# Reading a nanobody interface, edit by edit

The target is an iron-sulfur cluster biosynthesis family protein from Bacillaceae, and the binder is a nanobody (VHH).

Target sequence: MYIEWTERAADKIADKIQGQEGFLQLKYDTDGCGCVVSGVTALWLVNELDEGNERVETNGISLYVEKSKMIFLDEVMKIDFVPEANSFQLKSPNQILNPRMSYFNKI

Starting nanobody: QLQLVESGGGLVQAGGSLRLSCTASGSGDEMGWFRQGPGKEREFVAYISWSNGKTYYADSVKGRFTISRDNAKNTLYLQMNSLKSEDTAVYYCAAQLSRKGRLWSVWGKGTRVTVSS

Co-folded model of the target and the binder:
């Protein structure tokens, strides 16, 4: 699995983190619906990683993804930042996985 | 055990230039520069990706500052040109110095840059 940060997304995520210590996750959150296939992706800054998180290769800041959730994602993805929406976007060549992806500081 | 040491700070007139250095005691991933101005919160300045050498900058320094890295010397640089009074700050080097380490888990003590008008 490879995730590309666009330049503006990489700049923006580094600015949002502001040097806080932690791990950056691409989280596939299913808690809101109880249905695994209807999860929502988000960027989470966390103090600790749960078991089963794997480091994903990127062109920038390291990302972690829960191994059990990788089946809901694509092998190659891009994270962009959409200034007009003040939000991130997660996409692949096949689909837009999340057109309005939020960042959460969970520290 | 892992340490970052900054150097190169000082007093400089507006429009001038300085080059900051940060020497690491080990190899690491994601290294960057941050700064804290008087009465301000710490802010991101620039970082360089270890894996491919791509550079990223805060909007306030784009076109004026250049981050670079010498892998053979395990040293990170920040070339600061066209300095302004608002660039006055303590500049910190930060890193993830191990593949399993936390982001920004290691920090230097900082080097002071004062830009006089």
């Amino acid at each position: 699995m490879y995730i590309e940060w666009t330049e503006r997304a990489a700049d923006k995520i580094a600015d949002k983190i502001q040097g806080q210590e932690g791990f950056l996750q691409l989280k596939y959150d299913t808690d809101g619906c109880g249905c695994v296939v209807s999860g929502v992706t988000a960027l989470w800054l966390v103090n600790e990683l749960d078991e089963g998180n794997e480091r994903v290769e990127t062109n920038g800041i390291s990302l972690y993804v829960e191994k059990s959730k990788m089946i809901f994602l694509d092998e190659v993805m891009k994270i962009d930042f959409v200034p007009e929406a003040n939000s991130f976007q997660l996409k692949s060549p096949n689909q837009i996985l999340n057109p309005r992806m939020s960042y959460f500081n969970k520290i | 055990q892992l340490q970052l040491v900054e150097s190169g700070g000082g007093l400089v007139q507006a429009g001038g230039s300085l080059r900051l250095s940060c020497t690491a005691s080990g190899s690491g991933d994601e290294m960057g520069w941050f700064r804290q101005g008087p009465g301000k919160e710490r802010e991101f300045v620039a970082y360089i990706s270890w894996s491919n050498g791509k550079t990223y900058y805060a909007d306030s320094v784009k076109g004026r500052f250049t981050i670079s890295r010498d892998n053979a010397k395990n040293t990170l640089y920040l070339q600061m040109n066209s300095l302004k009074s608002e660039d006055t700050a303590v500049y910190y080097c930060a890193a993830q110095l191990s593949r399993k380490g936390r982001l920004w888990s290691v920090w230097g003590k900082g080097t002071r840059v004062t830009v006089s008008s």

The site includes a target helix running from Glu7 to Ile17, the loop and strand that follow it from Gln18 to Leu24, and a loop around Asn59 to Ser62, flanked by strands bearing Arg55 and Tyr64. In the starting design, the nanobody's framework lies against the helix. Its second variable loop, CDR2, approaches target Asn59, while CDR3 meets target Gly19 to Phe23. Numbering is sequential along each chain and follows no antibody scheme.

Structures and outcomes alike are computed, not measured: a model predicts binding by scoring each interface. Each variant makes one edit to the current lead, the best design so far, and is compared with it.

## Asp29Tyr

Asp29Tyr, in CDR1, scores far below the starting design. The aspartate forms a salt bridge with target Arg55, whereas the tyrosine variant cannot be placed with confidence. Losing the charge pair may be responsible, as may the added bulk. Asp29 stays.

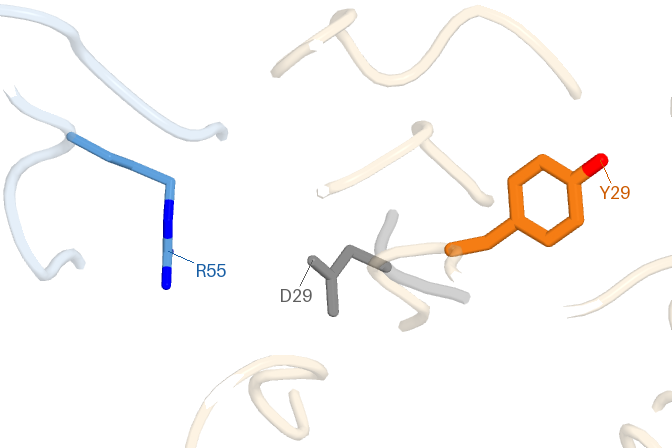
Asp29Tyr beside target Arg55, with the old side chain in gray, the new one in orange and the target in blue. Each close-up shows one of several predicted models, with close polar atoms joined by dashes; the text counts only contacts that most of the models share.

## Ser49Ile

With Ser49Ile, in CDR2, the modelled interface improves greatly. Serine only grazes target Asn59 and Gly60, while isoleucine rests against Gly60. Glycine leaves its backbone exposed, so a branched hydrophobic side chain plausibly covers surface that serine cannot reach.

Other contacts shift too. Binder Tyr47 gains a hydrogen bond to the backbone of target Ala10, and binder Gln96 gains one to target Ser62. Binder Tyr56 exchanges its bond to the target's Asn59 backbone for packing against Glu7. This variant becomes the current lead.

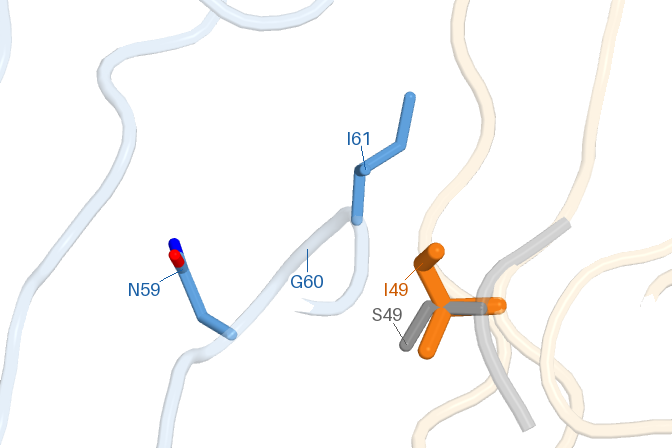
Ser49Ile with target Asn59, Gly60 and Ile61.

## Lys54Asn

Lys54Asn, also in CDR2, outperforms the current lead in silico. Lysine hardly engages target Asn59, but asparagine hydrogen-bonds to its backbone. A short, neutral amide seems better matched to this loop than a long, flexible cation. The edit is carried forward with Ile49.

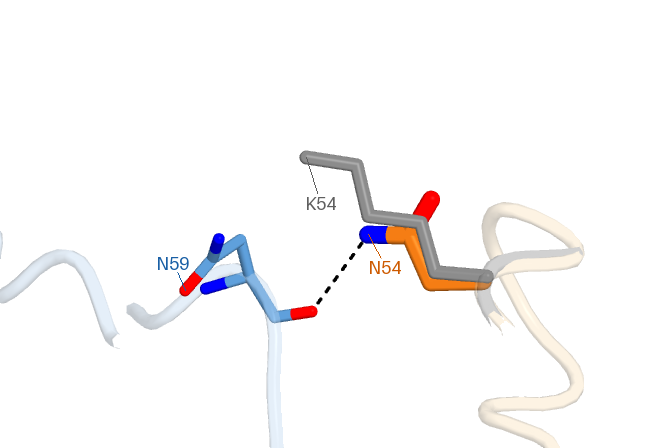
Lys54Asn next to target Asn59.

## Gly101Lys

Gly101Lys, in CDR3, is far inferior by the score. Gly101 uses its backbone to hydrogen-bond with target Tyr64, and the lysine variant has no reliable pose. Glycine allows tight turns and close approaches, either of which a long side chain could obstruct.

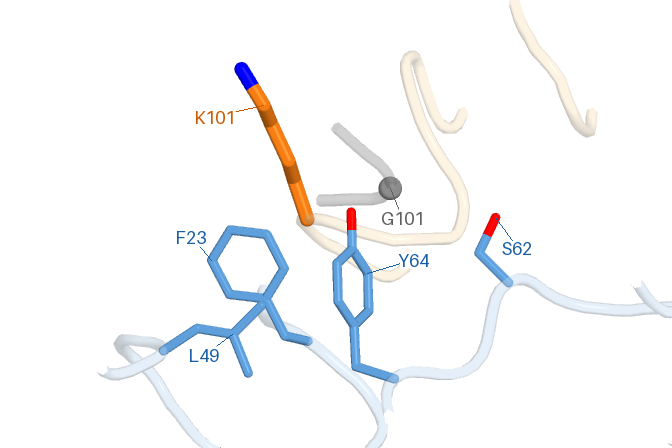
Gly101Lys laid onto the earlier design's pose, near target Phe23, Leu49, Ser62 and Tyr64.

## Tyr56Gln

The modelled interface deteriorates sharply with Tyr56Gln, just after CDR2. The tyrosine lies across Glu7, Ala10 and Asp11 of the target helix, but with glutamine the model finds no convincing arrangement. A flexible amide is probably a poor substitute for the broad ring on this surface.

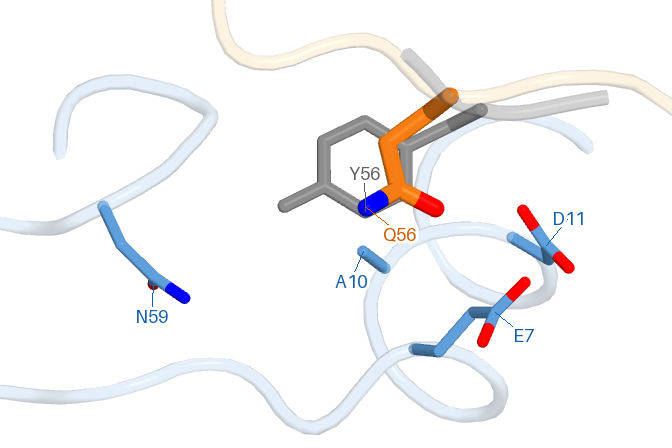
Tyr56Gln with target Glu7, Ala10, Asp11 and Asn59.

## Trp104Tyr

Trp104Tyr, in CDR3, underperforms by a wide margin in silico. Tryptophan covers target Gly19 and Gln20, and the variant's placement is too uncertain to assign contacts. Aromatic character alone appears insufficient, perhaps because this loop needs the larger face of the indole.

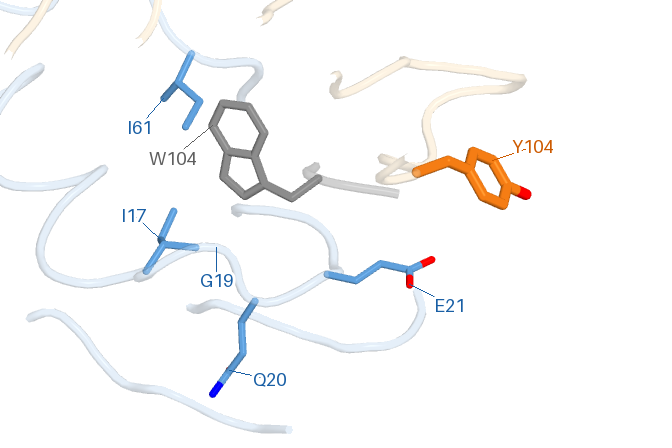
Trp104Tyr superimposed on the earlier design's pose, with target Gly19, Gln20 and their neighbours.

## Tyr47Phe

Tyr47Phe, just before CDR2, scores far below the current lead. Tyrosine hydrogen-bonds to the backbone of target Ala10 and presses against Ala10 and Ala14. Phenylalanine retains only the Ala14 contact, although binder Tyr56 regains its bond to the target's Asn59 backbone. The edit removes just a hydroxyl, suggesting that this group helps seat the ring on the helix.

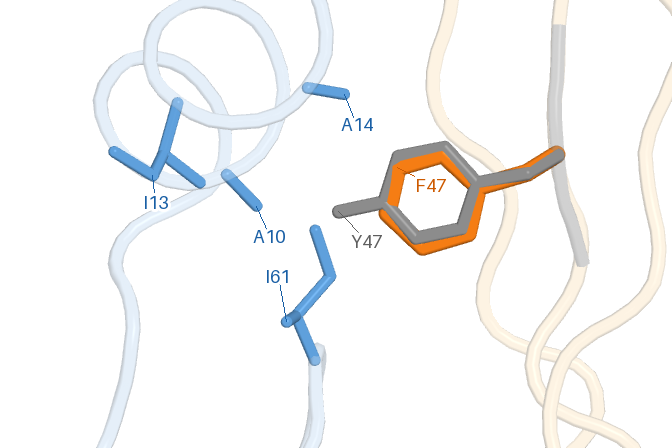
Tyr47Phe among target Ala10, Ile13, Ala14 and Ile61.

## Gly101Tyr

By the score, Gly101Tyr is greatly inferior. The current lead's backbone bond from this position to target Tyr64 cannot be assessed in the variant, which lacks a trustworthy pose. Lysine and tyrosine differ chemically yet fare alike, pointing to a need for glycine's small size or backbone freedom.

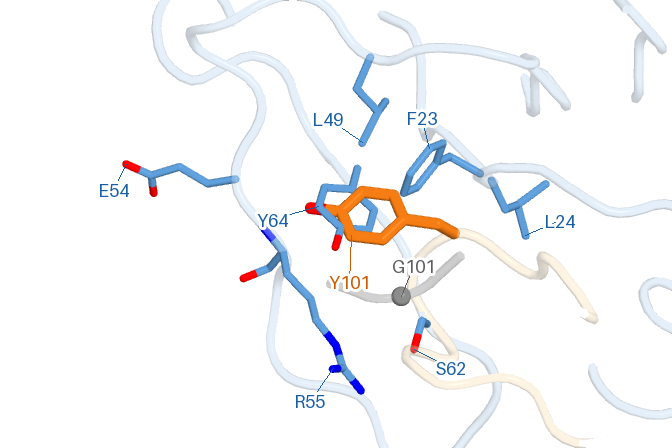
Gly101Tyr laid onto the earlier design's pose, with target residues including Phe23, Arg55 and Tyr64.

## Leu103Ser

Leu103Ser, in CDR3, makes the modelled interface deteriorate severely. Leucine contacts target Ile61 while its backbone pairs with that of target Gly22. The serine variant yields no dependable complex. Serine could in principle make the same backbone bond, so the hydrophobic side chain may be what holds this segment in position.

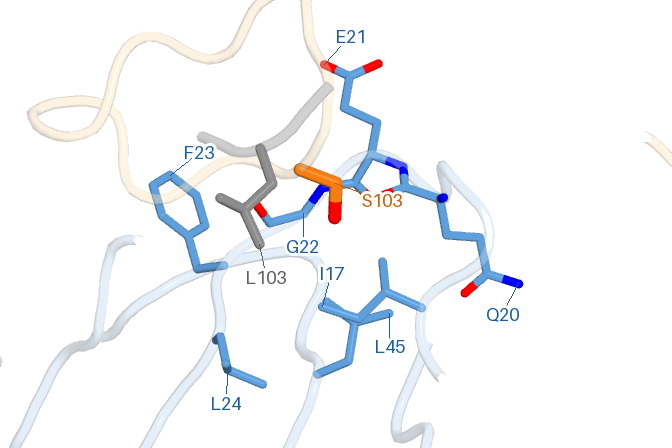
Leu103Ser overlaid on the earlier design's pose, near target Ile17, Gly22, Phe23 and Leu24.

## Asn54His

Asn54His underperforms heavily in silico. The hydrogen bond to the backbone of target Asn59 gives way to a glancing contact, perhaps because the ring cannot reproduce the amide's geometry.

Binder Tyr56 also stops packing against target Glu7 and Asp11 and bonds to the Asn59 backbone. Binder Asp59 comes near the similarly charged target Asp11, and binder Tyr47 picks up contact with target Ile61.

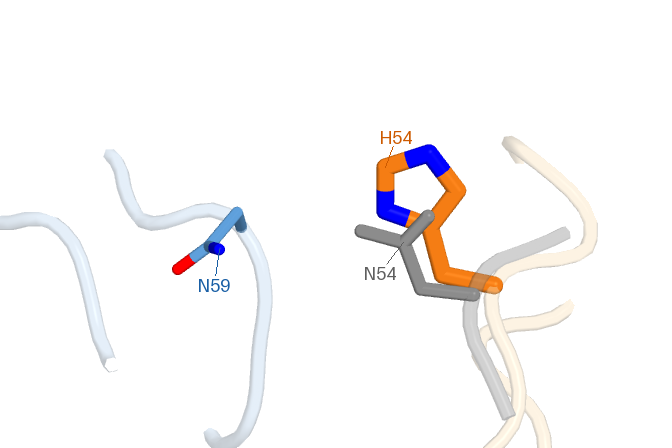
Asn54His beside target Asn59.

## Asn54Asp

Asn54Asp scores far below the current lead. Aspartate scarcely meets target Asn59, though binder Tyr47 again gains contact with target Ile61. Aspartate resembles asparagine in shape, but is charged and lacks its hydrogen-bond donor. Together with lysine and histidine, this suggests that the position needs a donor of the appropriate reach and orientation. Asn54 stays.

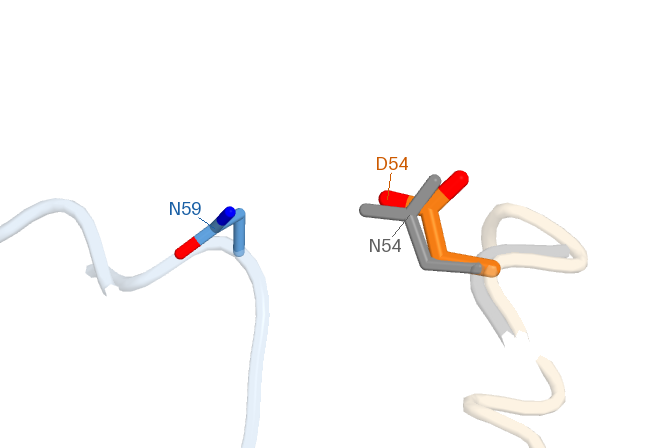
Asn54Asp beside target Asn59.

## Tyr56Trp

Tyr56Trp is inferior by the score. Tryptophan preserves the packing against target Glu7 and Ala10 but loses that against Asp11. The setback is smaller than with glutamine, consistent with a different ring partly reproducing tyrosine's fit.

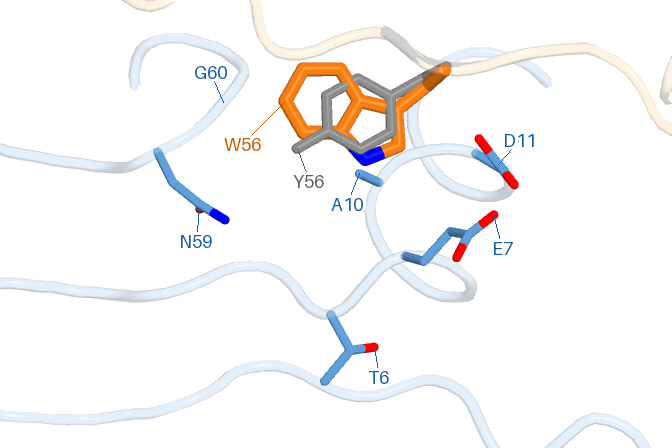
Tyr56Trp with target Glu7, Ala10, Asp11 and nearby residues.

## Glu30Thr

The modelled interface improves with Glu30Thr, in CDR1. Glutamate touches target Ile61 and hydrogen-bonds to the backbone and side chain of Ser62, whereas threonine makes no consistent target contact.

The gains appear at binder Arg99, which forms a salt bridge with target Glu57 and packs against Arg55, despite the arginines' like charges. A shorter, neutral residue at position 30 may let CDR3 settle more favorably, so an edit's own contacts can be a poor guide to its value. Thr30 joins the current lead.

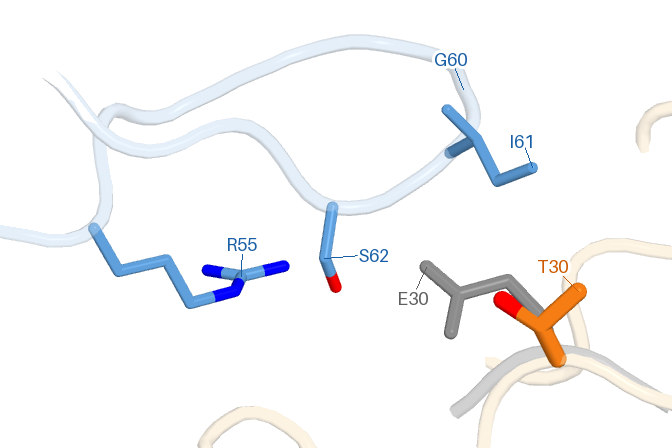
Glu30Thr with target Arg55, Gly60, Ile61 and Ser62.

## Leu103Phe

In silico, Leu103Phe underperforms the current lead. Phenylalanine keeps the backbone bond to target Gly22 and the contact with Ile61, and also reaches Ile17, Phe23, Leu24 and Ser62. However, binder Gln96 loses its bond to target Ser62, and binder Trp104 loses contact with target Gln20. The ring may gain its packing by displacing neighbours. Given the serine result, leucine's intermediate size seems the best fit tried.

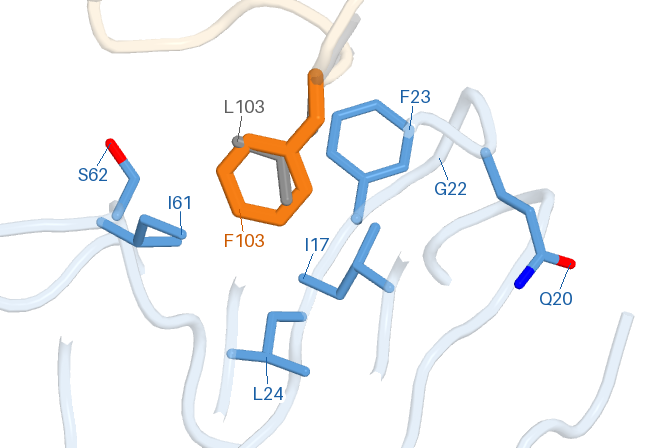
Leu103Phe amid target Ile17, Gly22, Phe23, Leu24, Ile61 and Ser62.

## Tyr47His

Tyr47His is far inferior by the score. Histidine merely brushes target Ala14 and loses tyrosine's packing and hydrogen bond at Ala10. Binder Tyr56 trades target Glu7 for the Asn59 backbone, and binder Arg102 loses its packing against target Gly22. As with phenylalanine, the likely problem is the lack of a polar group at tyrosine's full reach.

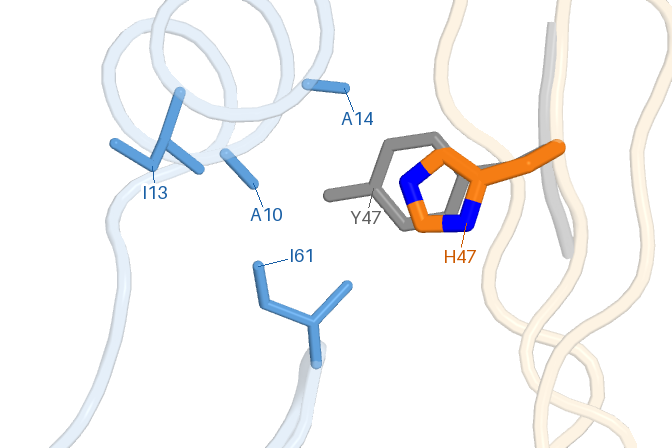
Tyr47His among target Ala10, Ile13, Ala14 and Ile61.

## Lys100Thr

Lys100Thr, in CDR3, scores about level with the current lead. Both residues bond to target Tyr64 through their backbone, which may explain why the side chain matters little. Binder Ser98 gains a backbone bond to target Arg55, while binder Arg99 loses its contacts there, including the close approach of like charges. Lys100 is retained.

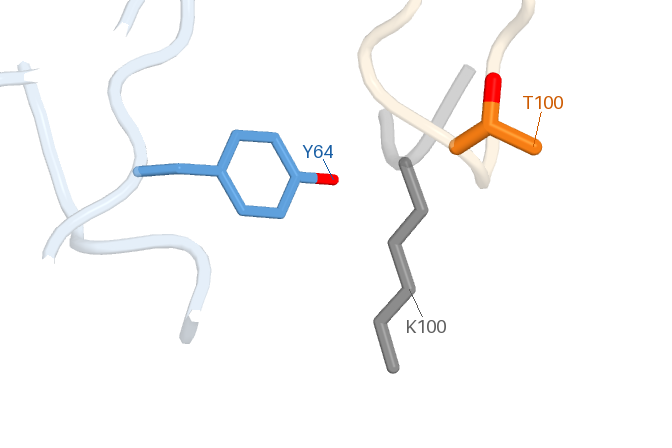
Lys100Thr next to target Tyr64.

## Tyr56Gly

With Tyr56Gly, the modelled interface deteriorates. Packing across target Glu7, Ala10 and Asp11 shrinks to a faint touch on Asp11, and binder Tyr47 loses its bond to the target's Ala10 backbone. Tyrosine again appears to fit the helix best, although the contacts do not explain why glycine costs less than glutamine does against an earlier lead.

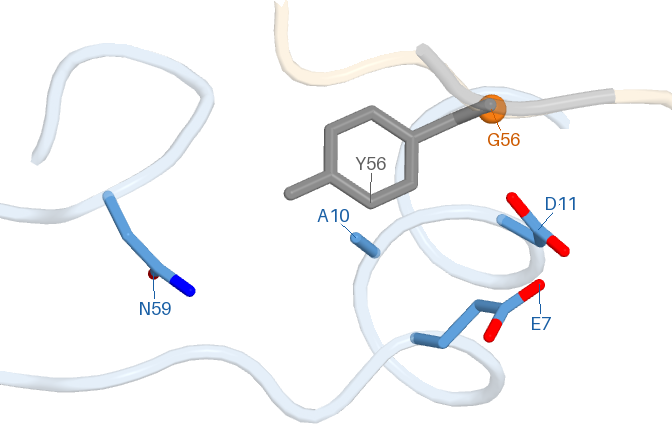
Tyr56Gly with target Glu7, Ala10, Asp11 and Asn59.

## The overall best design

The best design combines Glu30Thr, Ser49Ile and Lys54Asn. It scores far above the start, and its interface is predicted with confidence.

Final nanobody: QLQLVESGGGLVQAGGSLRLSCTASGSGDTMGWFRQGPGKEREFVAYIIWSNGNTYYADSVKGRFTISRDNAKNTLYLQMNSLKSEDTAVYYCAAQLSRKGRLWSVWGKGTRVTVSS

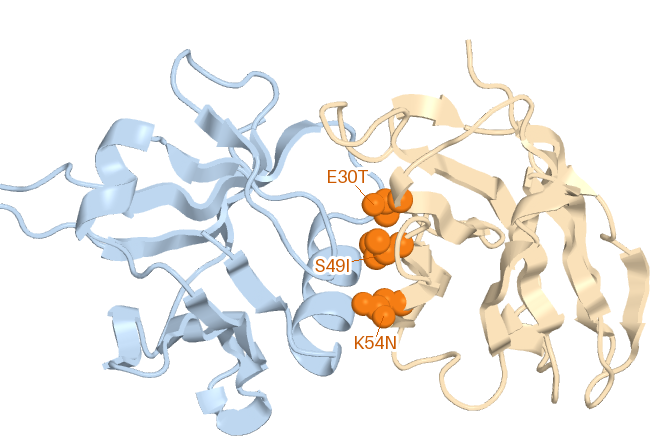
The whole final complex, with the target in pale blue, the binder in pale orange and the side chains of Thr30, Ile49 and Asn54 as orange spheres.

## What this target wants from a binder

Against the target helix, the predictions favor tyrosines at binder positions 47 and 56, the first for its ring and hydroxyl and the second for its broad packing. At the target's Asn59 and Gly60, they favor hydrophobic Ile49 and the neutral amide of Asn54. In CDR3 they prefer glycine at 101, a medium-sized hydrophobic leucine at 103 and tryptophan's large ring at 104. In CDR1 they favor acidic Asp29 beside a small, neutral Thr30.

Other contacts remain untested by edits. Binder Phe34, Phe44 and Trp107 cover the end of the target helix and the following loop, binder Lys62 pairs with target Asp11, and binder Arg102 forms salt bridges with target Glu21 and Glu48.

The predictions tolerate threonine at binder position 100. They disfavor tyrosine at 29, bulk at 101, a small polar residue or a larger ring at 103, and even conservative-looking swaps at 47, 54, 56 and 104. Many modelled hydrogen bonds here go to the target's backbone, so a side chain's exact reach and its effect on its neighbours appear to matter more than how much it touches.